The target is a BLUF domain-containing protein from Croceicoccus: MSKFDRRDRVRQLLYTSKAVAGIVERDVRMIVGASQYRNSLDRITGILLFDGLRFMQFIEGSDVAVSSLMDRLYADVRHREVIVMHDAAAERRSFPIWSMRWVHLDNAHDARRHTITRMVPGTIDPGVRDQFYGFVAPG

The starting binder is a nanobody: QVQLQESGGGLVQAGGSLRLSCAASGSSVSDYTMGWYRQAPGKQRELVAVIFTEGTNYADSVKGRFTISRDNAKNTVYLQMDSLRPEDTAVYYCNARTLDLGGDHYWGQGTQVTVSS

Residues are numbered sequentially along each chain, not by an antibody scheme. The site combines helices and loops. The binder's CDR2 lies against target residues Val20 to Asp27, while CDR3 reaches between the helix bearing Met30 to Arg38 and the loop bearing Asp76 to Arg78. All structures and outcomes here are a model's predictions, plausible but untested by experiment. Each candidate is made from and compared with the best design so far, called the template.

## Candidate 1: position 53

Mutating Thr53 to His in CDR2 is predicted to be harmless but brings no gain, so the template stays. Histidine keeps the backbone hydrogen bond to target Asp27 and loses the side-chain one. New contacts, including packing against target Arg26 and Met30, may compensate.

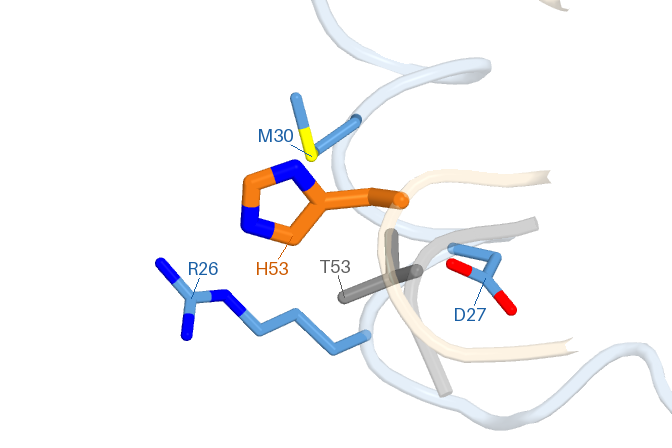
Thr53 to His beside target Arg26, Asp27 and Met30, with the old side chain gray, the new one orange and target residues blue. Dashes in these pictures mark polar contacts in a single prediction; the text goes by what most predictions agree on, which may be fewer bonds.

## Candidate 2: position 52

Changing Phe52 to Leu in CDR2 is predicted to be very harmful. The ring rests against target Val20, Gly22, Ile23 and Arg78, and with leucine the binder cannot be placed reliably. A smaller, branched side chain probably cannot cover this patch.

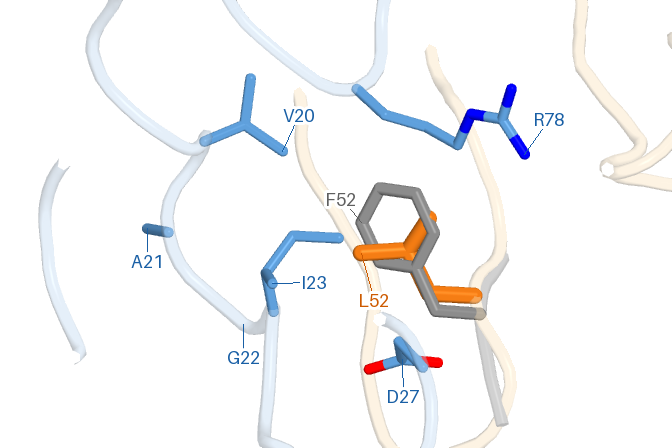
Phe52 to Leu, with target Val20, Gly22, Ile23 and Arg78.

## Candidate 3: position 97

Arg97 to Ile, in CDR3, comes out neutral in the prediction and is not kept. Arginine contacts target Asp76 but sits near the similarly charged Arg78, whereas isoleucine only grazes Val77 and Arg78. Lost contact and relieved repulsion may cancel.

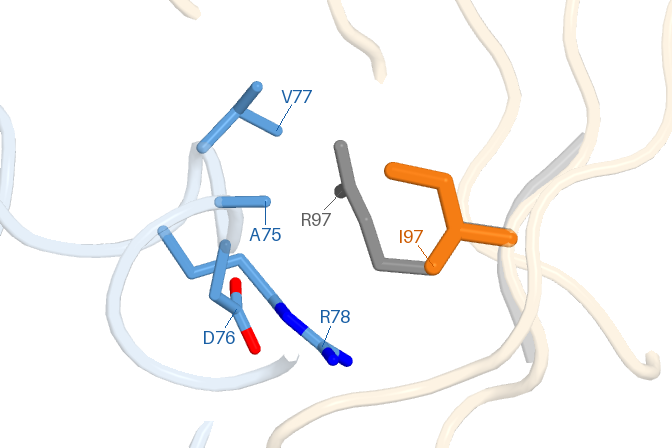
Arg97 to Ile near target Asp76, Val77 and Arg78.

## Candidate 4: position 52

The model rates Phe52 to Lys as severely harmful. The ring's contacts with the target's Val20 loop and Arg78 give way to an uncertain complex. Lysine lacks a flat nonpolar face, and its charge could repel that arginine.

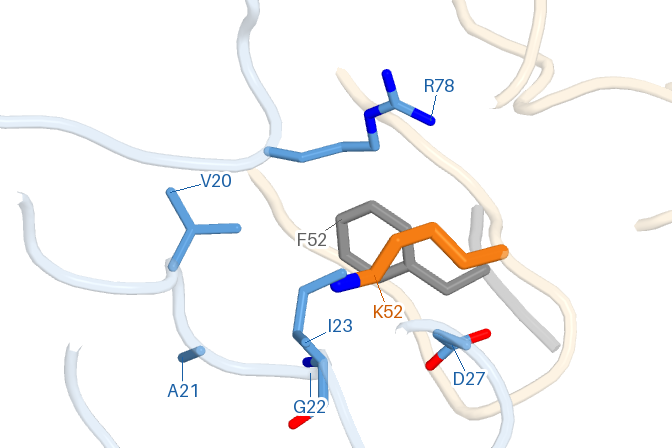
Phe52 to Lys, laid onto the template's pose, with target Val20, Ile23 and Arg78.

## Candidate 5: position 102

Gly102 to Met, in CDR3, is predicted to be helpful and enters the template. Glycine offers only a backbone hydrogen bond to target Asp76. Methionine's backbone bonds to target Arg72 instead, and the residue nestles against Arg38, Ser68, Leu69 and Arg72, probably filling unused space. Binder Arg97 also gains a salt bridge to target Asp76, while binder Asp100 and Leu101 lose some packing.

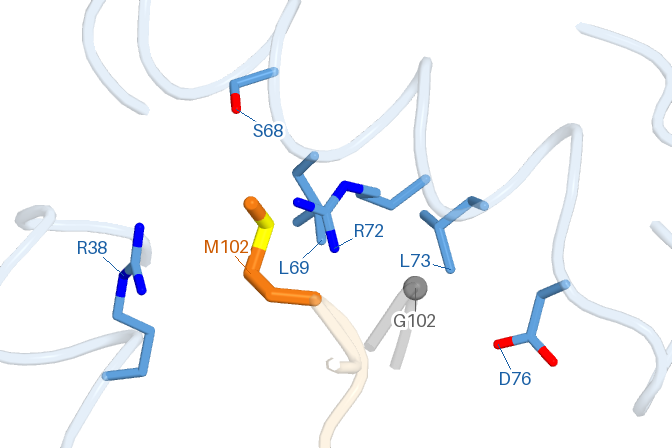
Gly102 to Met among target Arg38, Ser68, Leu69 and Arg72.

## Candidate 6: position 102

Taking Met102 to Phe is predicted to be highly harmful. The backbone bond to target Arg72 and most packing survive, with target Asn39 replacing Ser68 as a neighbor. These contacts do not explain so large a loss, though a rigid ring may fit less easily than a flexible chain.

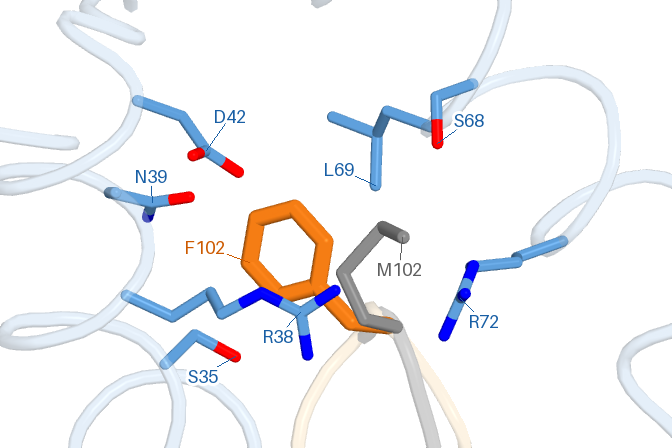
Met102 to Phe, with target Arg38, Asn39, Leu69 and Arg72.

## Candidate 7: position 99

Leu99 to Met, in CDR3, is expected to be harmless, and the template is unchanged. Both residues lie against target Met30 and make a backbone hydrogen bond to Arg78, suggesting that either nonpolar chain serves.

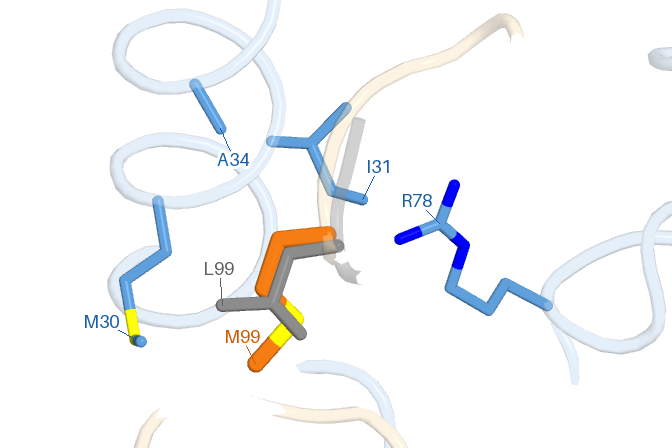
Leu99 to Met beside target Met30, Ile31, Ala34 and Arg78.

## Candidate 8: position 100

For Asp100 to Trp in CDR3, the predicted effect is very harmful. Aspartate fits against target Ala34 and Ser35, with its backbone bonded to Arg78. Tryptophan yields no dependable arrangement, perhaps because of its bulk or the loss of negative charge near target Arg38.

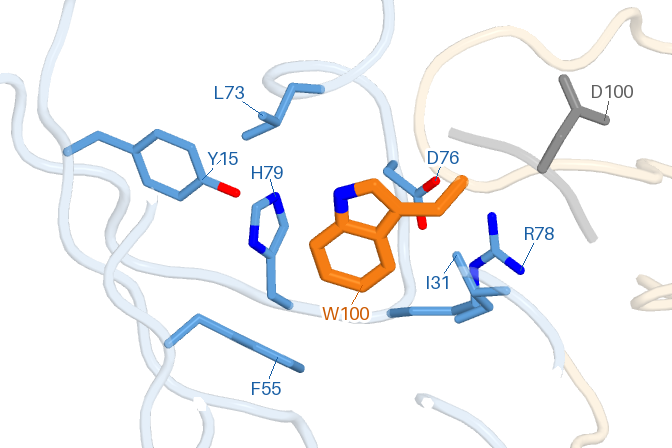
Asp100 to Trp, with target Tyr15, Ile31, Leu73 and Arg78.

## Candidate 9: position 53

Thr53 to Ser is predicted to be helpful and is carried forward. Like the template's threonine, serine touches target Arg26 and makes both hydrogen bonds to Asp27. Nearby, binder Asn57 recovers the starting design's hydrogen bond to the backbone of target Ala21. Removing a methyl group may let CDR2 settle better.

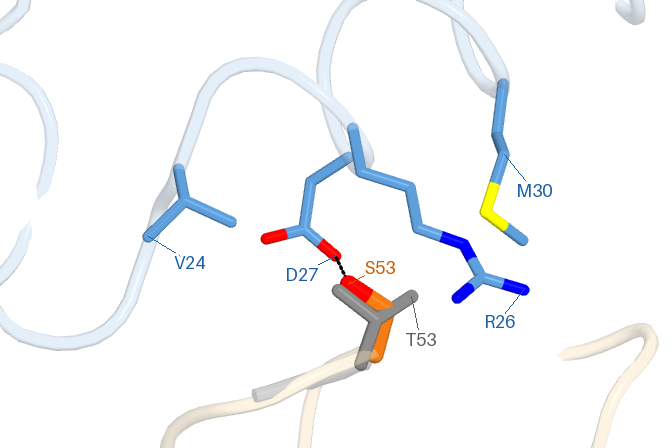
Thr53 to Ser near target Val24, Arg26 and Asp27.

## Candidate 10: positions 53 and 97

Together, Ser53 to Val and Arg97 to Leu are predicted to be severely harmful. Valine lacks the hydroxyl that bonds to target Asp27, leucine cannot form the salt bridge to target Asp76, and the binder's placement becomes uncertain. Each position tolerates an earlier substitution, so losing both polar interactions may matter, but neither mutation can be blamed alone.

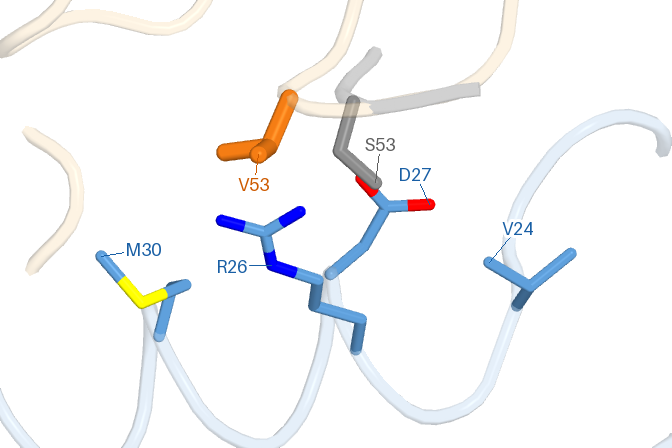
Ser53 to Val, with target Val24, Arg26 and Asp27.

## Candidate 11: position 101

In the model, Leu101 to Tyr in CDR3 is harmful. Tyrosine retains leucine's contacts with target Ile31 and Leu73 and its backbone bond to Ser35, and also reaches Asn39, Leu48, Leu69 and Met100. More contact need not mean a better fit: the ring may crowd this pocket.

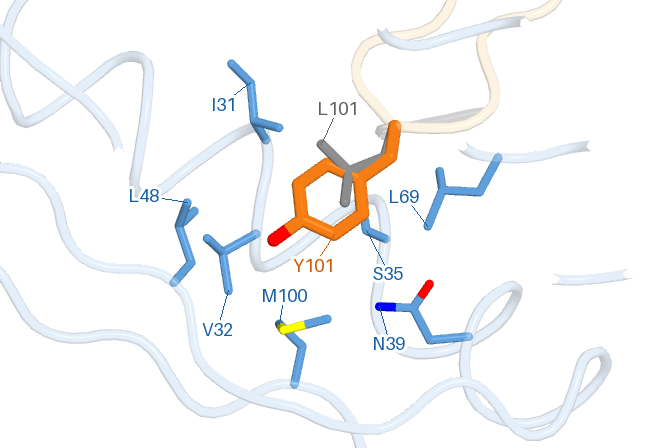
Leu101 to Tyr among target Ile31, Ser35, Asn39, Leu48 and Met100.

## Candidate 12: positions 57 and 100

Pairing Asn57 to Ser in CDR2 with Asp100 to Val is predicted to be very harmful. In the template, the asparagine touches target Val20 and bonds to Ala21, while the aspartate forms a salt bridge with target Arg38. The candidate gives no trustworthy complex. Serine's shorter reach, valine's lack of charge, or both could be responsible.

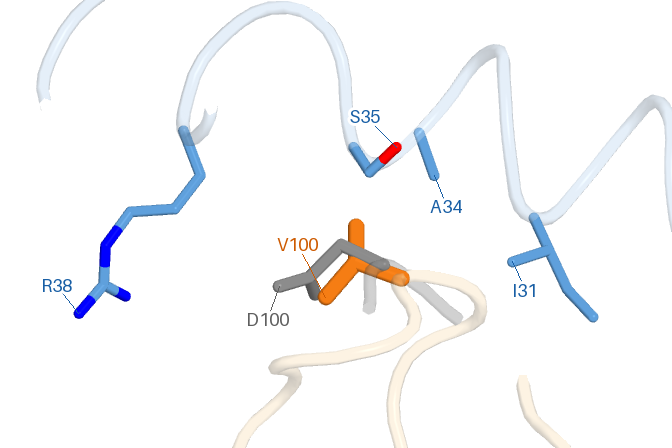
Asp100 to Val beside target Ala34, Ser35 and Arg38.

## Candidate 13: positions 30 and 101

Ser30 to Gly in CDR1, combined with Leu101 to Gln, is predicted to be helpful, and both join the template. Binder position 30 only brushes target Met30 before and after. Glutamine gives up target Ile31, keeps the Leu73 contact and backbone bond to Ser35, and adds packing with Met100 and a hydrogen bond to Gln57. Binder Asp100 also regains packing against target Arg38. Satisfying a polar group in the pocket is a plausible explanation, although neither mutation is tested alone.

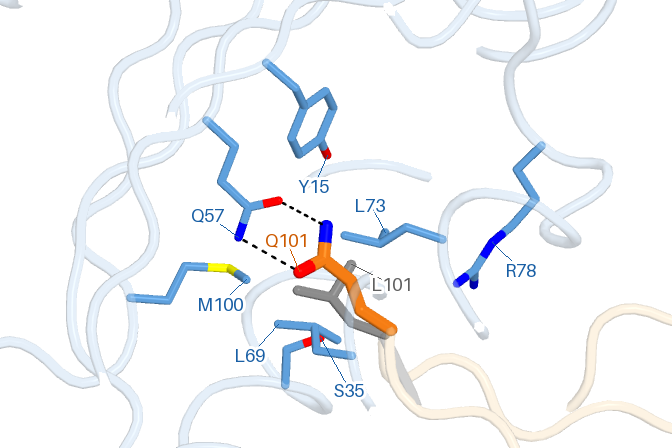
Leu101 to Gln, with target Ser35, Gln57, Leu73 and Met100.

## Candidate 14: position 33

A harmful effect is predicted for Thr33 to Pro in CDR1. Either residue scarcely reaches target Arg78, so the cause is probably indirect. Proline may shift the neighboring loops: binder Asn57 loses its bond to target Ala21, even as binder Asp31 and Phe52 pick up contacts.

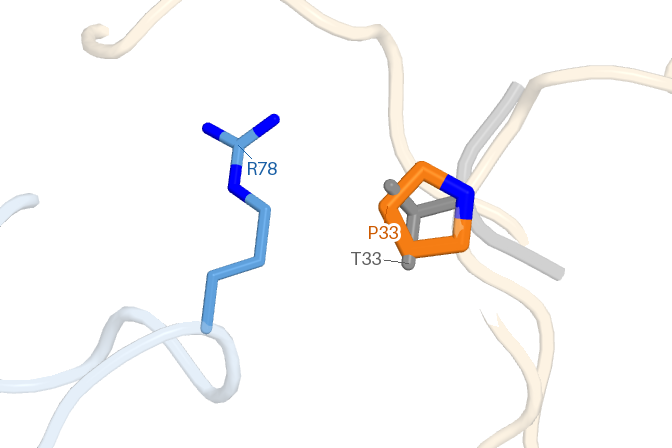
Thr33 to Pro near target Arg78.

## Candidate 15: positions 52 and 101

Phe52 to Leu with Gln101 to Phe is predicted to be highly harmful. Leucine keeps target Gly22 and Ile23 but loses Val20 and Arg78. Phenylalanine gains packing with target Ile31, Ser35 and Leu48 but cannot hydrogen-bond to Gln57. Binder Asn57 also loses its bond to target Ala21. Because the leucine mutation is very harmful alone in candidate 2, phenylalanine's share is unclear.

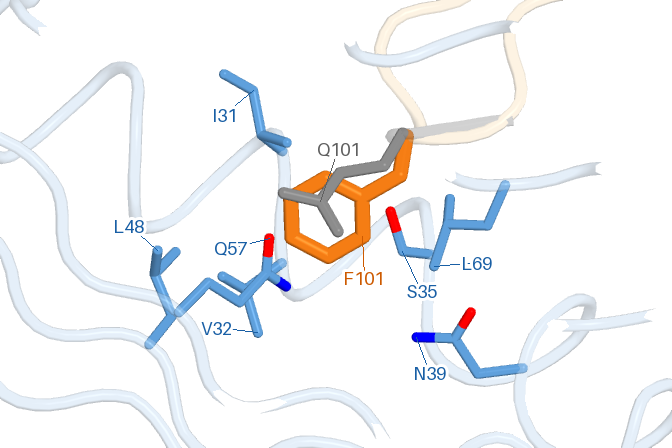
Gln101 to Phe among target Ile31, Ser35, Leu48 and Gln57.

## The final design

The best design is candidate 13, predicted to be far better than the start. It carries Ser30 to Gly, Thr53 to Ser, Leu101 to Gln and Gly102 to Met, and its interface is modelled with confidence.

Its sequence is: QVQLQESGGGLVQAGGSLRLSCAASGSSVGDYTMGWYRQAPGKQRELVAVIFSEGTNYADSVKGRFTISRDNAKNTVYLQMDSLRPEDTAVYYCNARTLDQMGDHYWGQGTQVTVSS

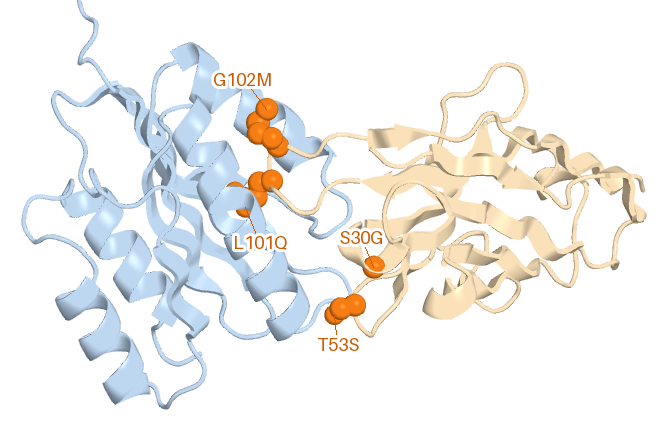
The final complex, with the target pale blue, the binder pale orange and side chains that differ from the start as orange spheres.

## What this target wants

In CDR2, the predictions favor phenylalanine at 52 against the target's Val20 loop and Arg78, a small hydroxyl-bearing serine at 53 facing Asp27, and asparagine at 57 bonding to the Ala21 backbone.

In CDR3, they favor leucine or methionine at 99 against target Met30, aspartate at 100 beside Arg38, and flexible methionine at 102 against Leu69 and Arg72. Glutamine at 101, tested only alongside Gly30, offers a partner for target Gln57. Binder Arg97 and Asp104 supply salt bridges to target Asp76 and Arg38, respectively.

The predictions argue against leucine or lysine at 52, proline at 33, and large aromatic rings at 100 to 102. They also disfavor removing polar contacts in pairs, as at 53 with 97 or 57 with 100.